# A nanobody against the quinol monooxygenase YgiN

The surface covered by this nanobody was mostly helical, bordered by a stretch of strand and a short loop. It belongs to the quinol monooxygenase YgiN of Pseudonocardia endophytica, and the sequence used may be one domain of the protein. All structures and changes in binding described here came from computer predictions, and none was measured.

Target sequence: MVARYRTAPADADDVARLLVDYAPQVRDEPGCVSFVAARSPDDPASFVLLEHYRDQSAFDQHVNSEHYAAVARDKIRPLLTERAVEFYDTVE

Starting nanobody: QVQLVESGGGLVQAGGSLRLSCAASGSTSSIYENGWYRQAPGKERELVAAINVGGGSTYYADSVKGRFTISRDNAKNTVYLQMNSLKPEDTAVYYCAAESRRYGRDYWGQGTQVTVSS

Modelled complex:
């Protein structure tokens, strides 16, 4: 899964801080293979998230987690002006 | 693909109530979350309420807490927004949104106008 975030410039540092808090909680999920949040050096209000879950059941557990609701949905998403998500299957 | 159709908007006096509906069709089994957004003239679109399909957990913006209730009928693939104690500040176009794990993007309805007169 690839997620692209944009914020208002005033909110960008807050979103970066929230992602720093959030990432370890996602990585602790049994079904999380990897989670990387990156911020554009040329546009500090632009972020990309590279997320890998073992299967669809693992992704369902992720979106049903308390930390997804408490941080990603309830704190980060209200600060985003743009959000795009794309799903990919691994080639193997 | 997912198609979303909002209904239930209209003109209402301050203190009144409206119930918005959003019917989903197409590949709806992959939807994992629904949301209601609103956009007032000259403002950016804001998240008003969200509901997780699997666990049913909800989010509300502070400006609507205690007044608005999001709910979902899983059998009908329909999400609702019950809006009580409406204020003129709630005047906006309300958009239904869905997140799908199959198609990798947010899906949006066309919007329904809600106008709250003082």

Residues are numbered sequentially along each chain, not by an antibody scheme. Each variant was built on, and compared with, the best design up to that point, called the baseline.

## The binder's three CDR loops

The starting nanobody could not be placed reliably on the target. The first variant carried G to L at position 54 in CDR2, with S to E at 100 and G to T at 104 in CDR3, and was predicted to bind less readily. It had no dependable pose either, so no contacts could account for the decline.

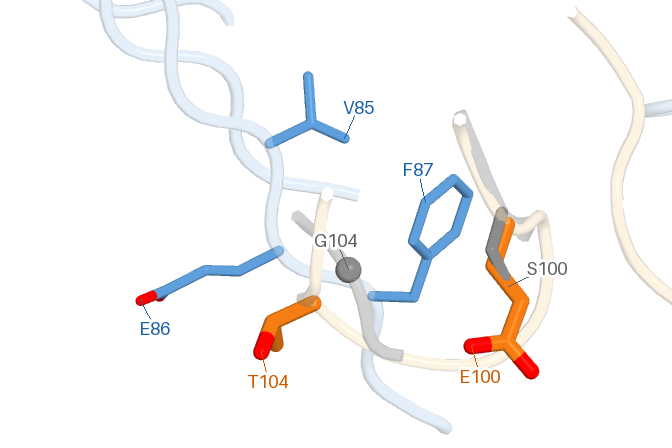
G to T at 104 and S to E at 100 near target V85, E86 and F87, with old side chains gray, new ones orange and target residues blue. In every panel, a dashed line is a polar contact in that particular model; some don't hold up in repeat predictions, and the text doesn't count them.

N to H at position 52, in CDR2, weakened predicted binding. A small amide had become a bulkier ring, but with both placements uncertain, I could not say what it met on the target.

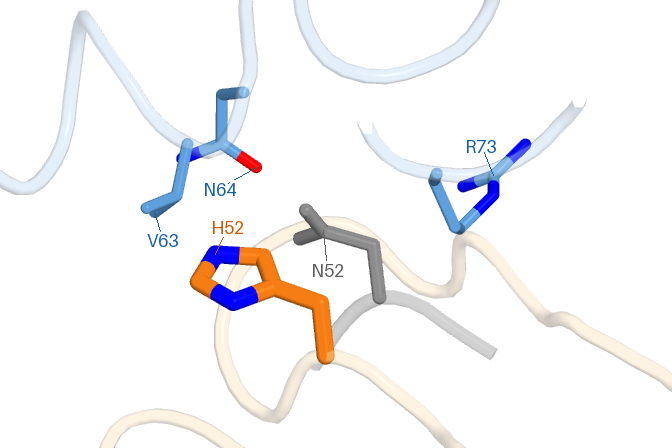
N to H at 52, with target V63, N64 and R73.

The variant with Y to D at position 32 in CDR1, S to D at 57 in CDR2 and R to I at 101 in CDR3 performed worse than the baseline in the model. The swaps made the loops considerably more negative without settling the binder anywhere.

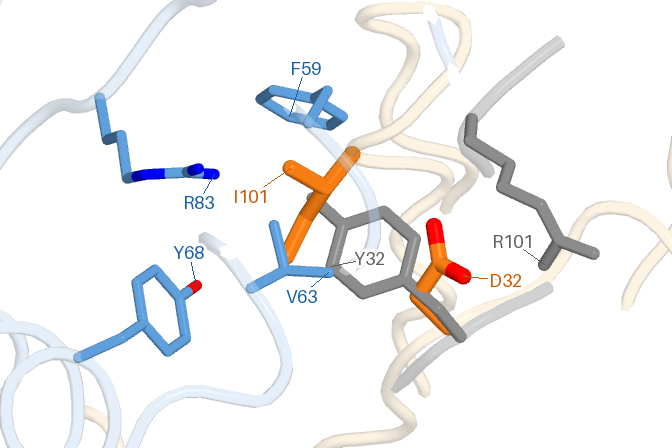
R to I at 101 and Y to D at 32, with target F59, V63, Y68 and R83 and the old binder laid onto the new pose.

There was reason to expect that G to Y at position 54, Y to N at 59 and G to H at 104 would make binding weaker. Two flexible glycines had given way to rings, and a CDR2 ring was gone, but the pose remained too doubtful to interpret.

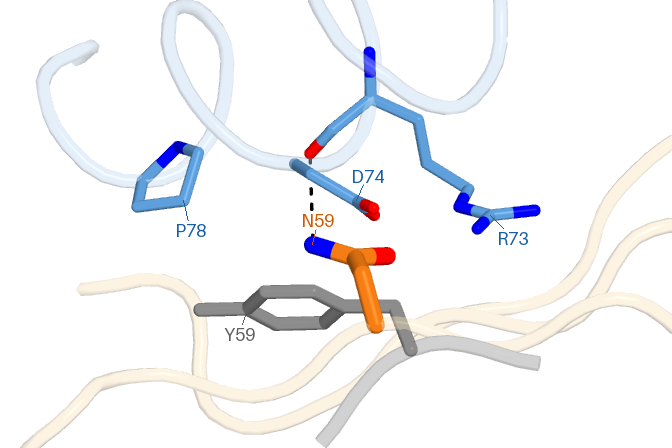
Y to N at 59, with target R73, D74 and P78.

For R to S at position 101 alone, the model returned essentially unaltered binding. Removing the long, positive side chain made little difference to a binder that still lacked a defined site. The baseline was kept.

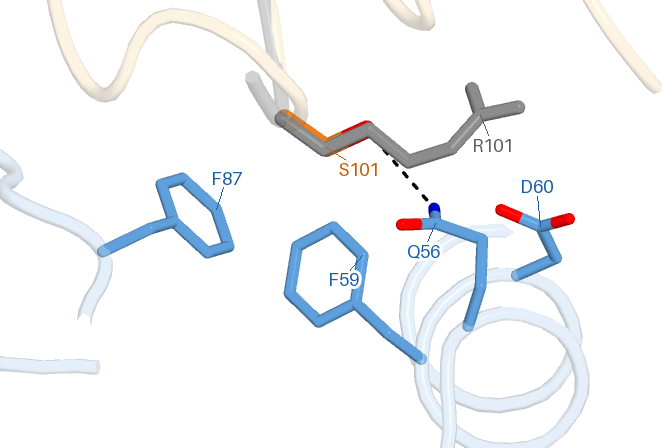
R to S at 101, with target Q56, F59, D60 and F87.

Modelled with Y to K at position 32 and R to K at 101, the nanobody was seemingly a weaker binder. The second swap conserved charge, while the first traded an aromatic ring for a flexible cation. No reliable contacts distinguished their effects.

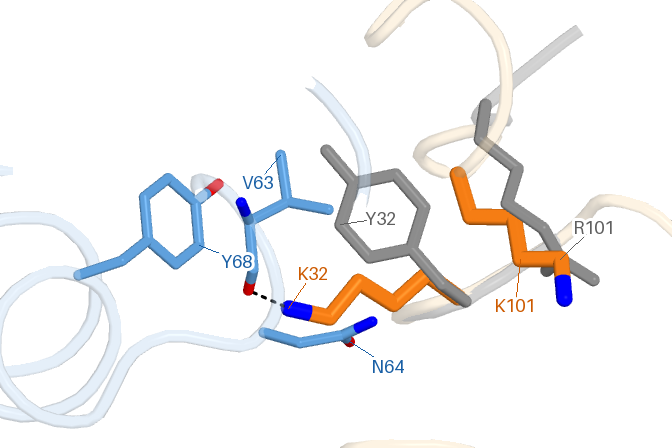
R to K at 101 and Y to K at 32, with target V63, N64 and Y68 and the old binder laid onto the new pose.

With E to D at position 33 in CDR1 and again R to K at 101, the binder was predicted to engage the target less readily. Both swaps preserved charge but shortened its reach. The placement stayed unresolved.

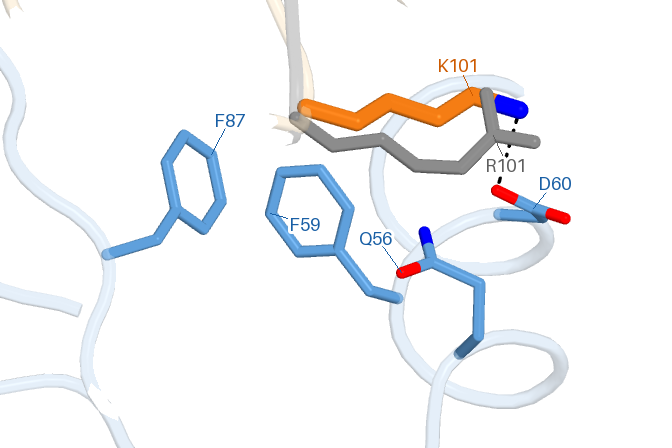
R to K at 101, with target Q56, F59, D60 and F87.

Together, Y to G at position 32, G to K at 55 and G to V at 104 lowered the computed binding. This moved bulk out of CDR1 and into the other two loops, again without a trustworthy pose.

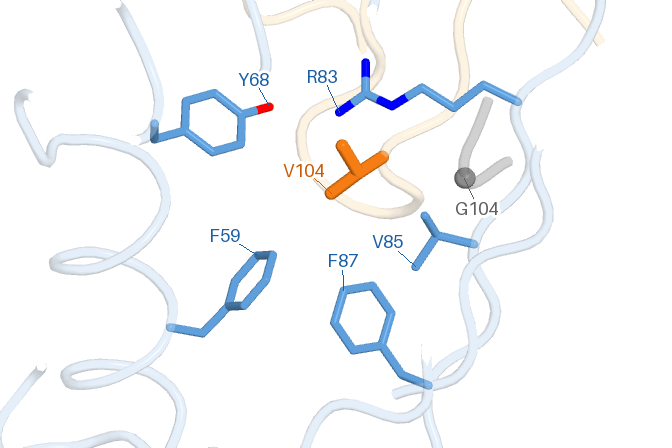
G to V at 104, with target F59, Y68, R83, V85 and F87 and the old binder laid onto the new pose.

## CDR2 and its neighbouring loops

The variant combining G to N at position 54, Y to N at 59 and G to S at 104 fell below the baseline in the prediction, and its position was just as uncertain. Every variant altering the binder's G104 had lost ground, though always alongside other swaps, so the glycine's importance was unproven.

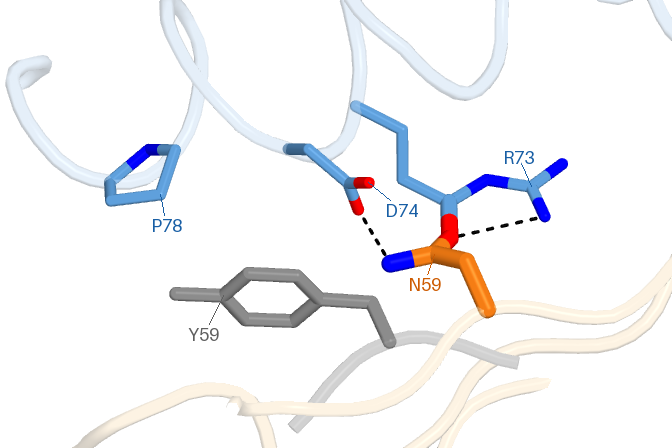
Y to N at 59, with target R73, D74 and P78.

G to I at position 55 could be expected to make binding stronger. The model now placed the binder with confidence, with the new isoleucine resting against target N64. A branched hydrocarbon offers packing surface that glycine lacks and also restricts the backbone, and either could have helped seat CDR2.

In this pose the binder's Y32 lay against target F59 and V63, and its Y59 against target R73, D74 and P78. This variant became the baseline.

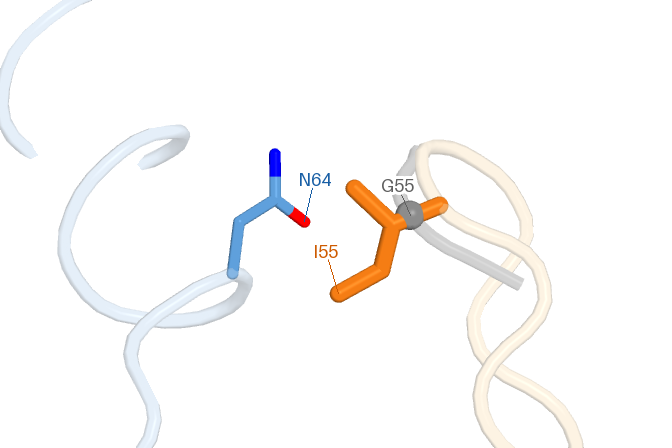
G to I at 55, with target N64.

The calculation for A to D at position 50 with Y to I at 59, both in CDR2, showed impaired binding. A50 had only grazed target R73, whereas the binder's Y59 had covered R73, D74 and P78. After the swaps, the pose was unreliable again. An aspartate near an arginine might look attractive, but burying a charge is costly, and isoleucine cannot supply a ring's broad face. Either swap could have been responsible.

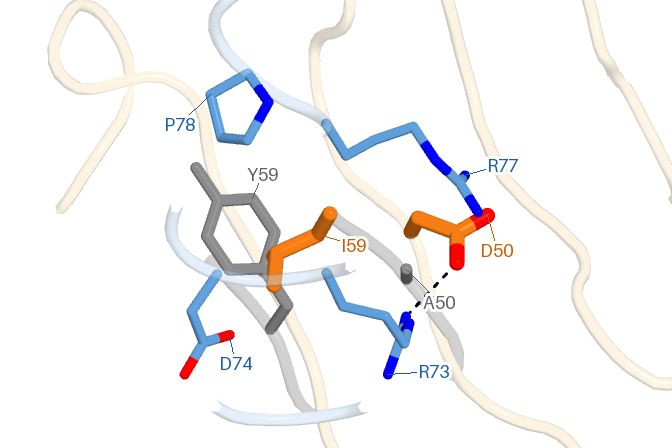
Y to I at 59 and A to D at 50, with target R73, D74, R77 and P78.

The variant with Y to F at position 32, G to K at 54 and R to S at 101 appeared, in the modelled complex, to be a far stronger binder. Without its hydroxyl, ring 32 shifted from target F59 and V63 to V63 and Y68, a largely nonpolar patch suited to phenylalanine. K54 packed against target N64, where glycine had made no lasting contact.

R101 had lain across target Q56, F59, D60 and F87, forming a salt bridge with D60. The serine kept the F59 contact, hydrogen-bonded to D60 and made a backbone hydrogen bond to Q56. Elsewhere, binder E33 gained packing with target R73 and binder R102 with Q56, while binder Y59 lost its R73 contact.

The serine swap had been neutral by itself, but in a binder without a settled pose, so I could not divide the credit. All three swaps were carried forward.

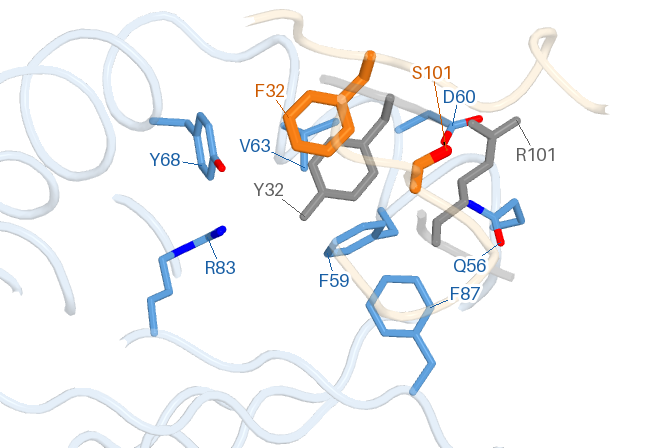
R to S at 101 and Y to F at 32, with target Q56, F59, D60, V63, Y68, R83 and F87.

Given I to L at position 55, S to N at 100 and S to L at 101, the nanobody was computed to bind less readily. L55 packed against target N64, which I55 only brushed in this baseline, and position 100 stayed at the fringe of target F87. L101 kept the backbone bond to Q56 and lay against F59 and D60, but its hydrocarbon could not hydrogen-bond to D60. Binder N52 also lost its hydrogen bond to the backbone of target V63. The added packing may not have repaid those polar losses.

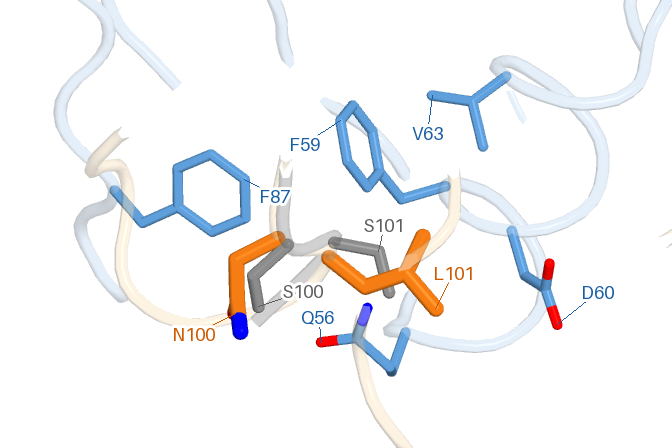
S to L at 101 and S to N at 100, with target Q56, F59, D60, V63 and F87.

S to R at position 57, Y to F at 59 and R to K at 105 sharply weakened predicted binding. S57 had held target R73 through both backbone and side chain. The arginine kept the backbone bond, packed against target A69 and A70 and formed salt bridges with E66 and D74. However, it gave up the side-chain bond and put its positive charge close to R73, and binder T58 lost its own backbone bond to that residue.

The new ring at 59 retained target D74 and P78 and added R73, while position 105 in CDR3 had no stable contact either way. I suspected the disturbance around R73, although the arginine was not tested alone.

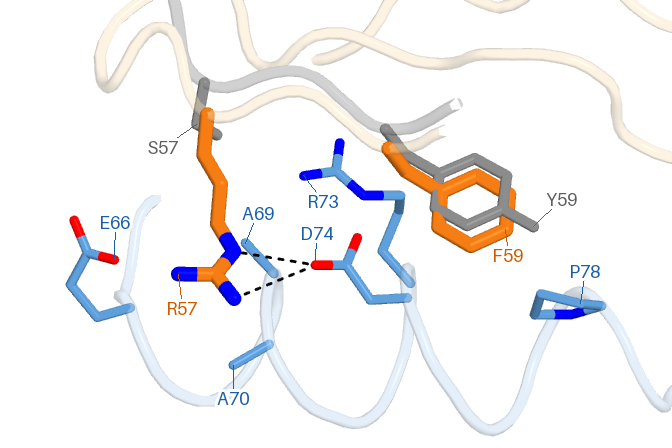
S to R at 57 and Y to F at 59, with target E66, A69, A70, R73, D74 and P78.

## CDR3 and the flanks of CDR2

The variant with S to D at position 100 and Y to D at 103 outperformed the baseline in the model. The contacts did little to explain this. Position 100 lost its faint touch on target F87, position 103 still only skimmed it, and binder R102 came away from target Q56. The added negative charge may have suited a surface bearing R73, R77 and R83, though neither aspartate formed a salt bridge. Both joined the baseline.

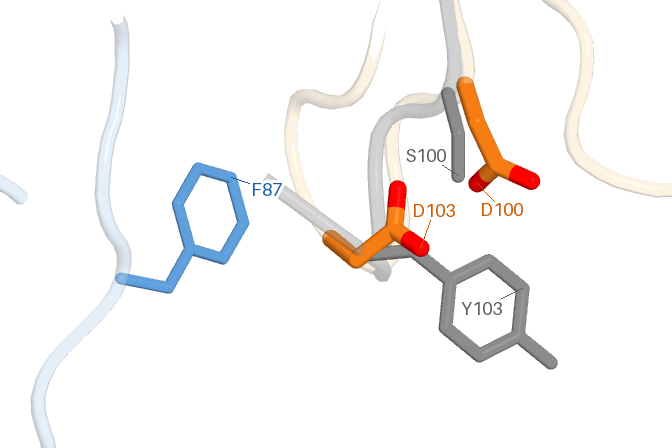
Y to D at 103 and S to D at 100, with target F87.

With A to L at position 50, T to P at 58 and S to P at 101, there was reason to expect much weaker binding. L50 reached target R77 as well as R73, but binder E33 lost its packing with R73. P58 preserved the backbone bond to R73. P101 lay against target F59 and F87 and lost the hydrogen bonds to both Q56 and D60. Proline has neither a backbone NH nor a hydroxyl, making it a plausible culprit, though crowding at 50 or stiffening at 58 could have contributed.

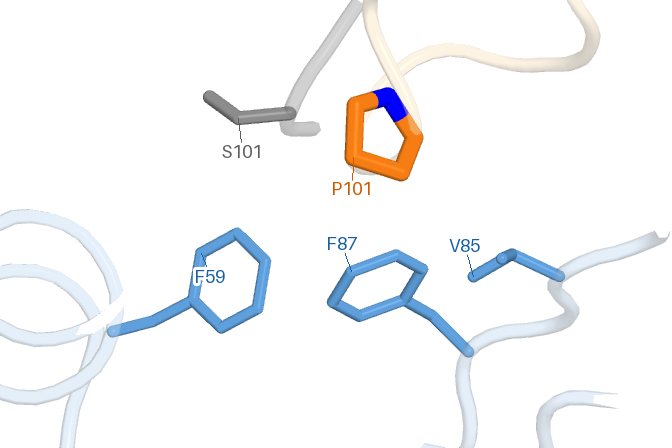
S to P at 101, with target F59, V85 and F87 and the old binder laid onto the new pose.

For D to Q at position 103, the prediction was impaired binding. Both side chains made only marginal contact with target F87, and binder R102 regained its packing with Q56. This single swap showed that aspartate was preferred to glutamine here, without any direct contact to explain why. A charge effect would fit, since the earlier tyrosine was also neutral, but so would a change in loop shape.

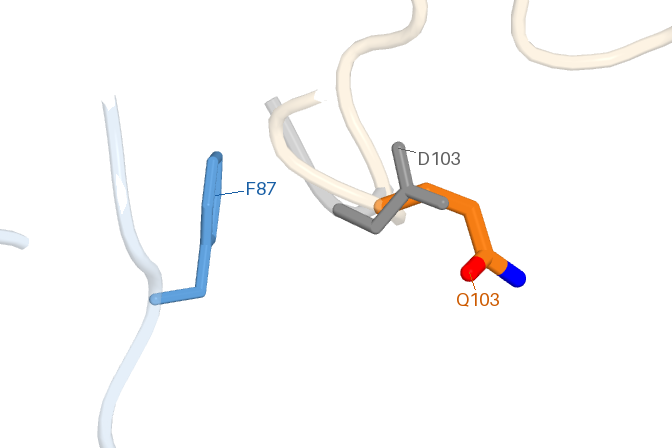
D to Q at 103, with target F87.

Modelled with I to L at position 51 and S to Q at 101, the nanobody seemed a far weaker binder. Residue 51 stayed at the margin of target R73. Q101 kept the serine's bonds to target Q56 and D60 and its packing with F59, and added packing with D60. The contacts therefore did not explain the drop, and keeping the D60 bond was no guarantee. Glutamine may have been too long, or leucine may have altered the support beneath CDR2.

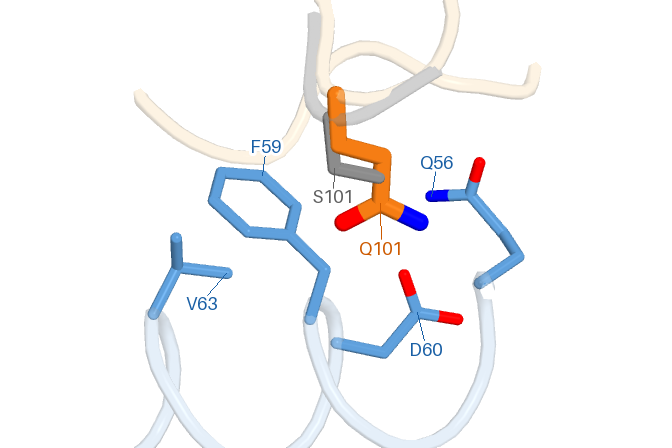
S to Q at 101, with target Q56, F59, D60 and V63.

## The whole interface

The best design carried F32, K54, I55, D100, S101 and D103 in place of the starting residues. It had a confidently modelled interface and was predicted to bind far better than the start.

Final nanobody: QVQLVESGGGLVQAGGSLRLSCAASGSTSSIFENGWYRQAPGKERELVAAINVKIGSTYYADSVKGRFTISRDNAKNTVYLQMNSLKPEDTAVYYCAAEDSRDGRDYWGQGTQVTVSS

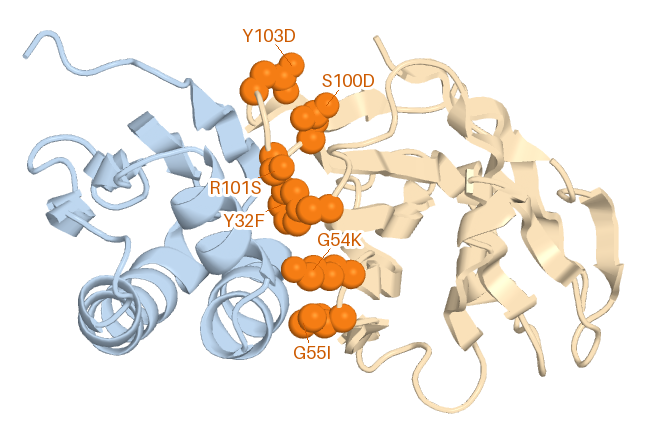
The final complex, with the target pale blue, the binder pale orange and side chains that differ from the start as orange spheres.

The predictions favored a binder that packed against the helical face while pairing with its polar groups. An aromatic F32 covered target V63 and Y68. K54 and I55 lay against target N64, with isoleucine's benefit over glycine shown by a single swap. The amide of N52 hydrogen-bonded to N64 and to the backbone of V63.

Target R73 was a hub, held by binder S57 and the backbone of T58 and flanked by E33 and the small A50. Beside it, the binder's Y59 ring covered target D74 and P78, and framework L47 met target R77. Acidic side chains answered the target's arginines: binder E33 paired with R77, E99 with R77 and R83, and D106 with R83. In CDR3, the models favored a small, polar serine at 101 against target Q56, F59 and D60, and an aspartate at 103 on the periphery.

The predictions argued against a positive charge beside target R73, bulk or charge at binder position 50, loss of the ring at 32 or 59, and leucine, glutamine or proline in place of S101. Those cautions came from combined swaps and remain tentative, but new contacts repeatedly failed to improve predicted binding when existing hydrogen bonds were lost.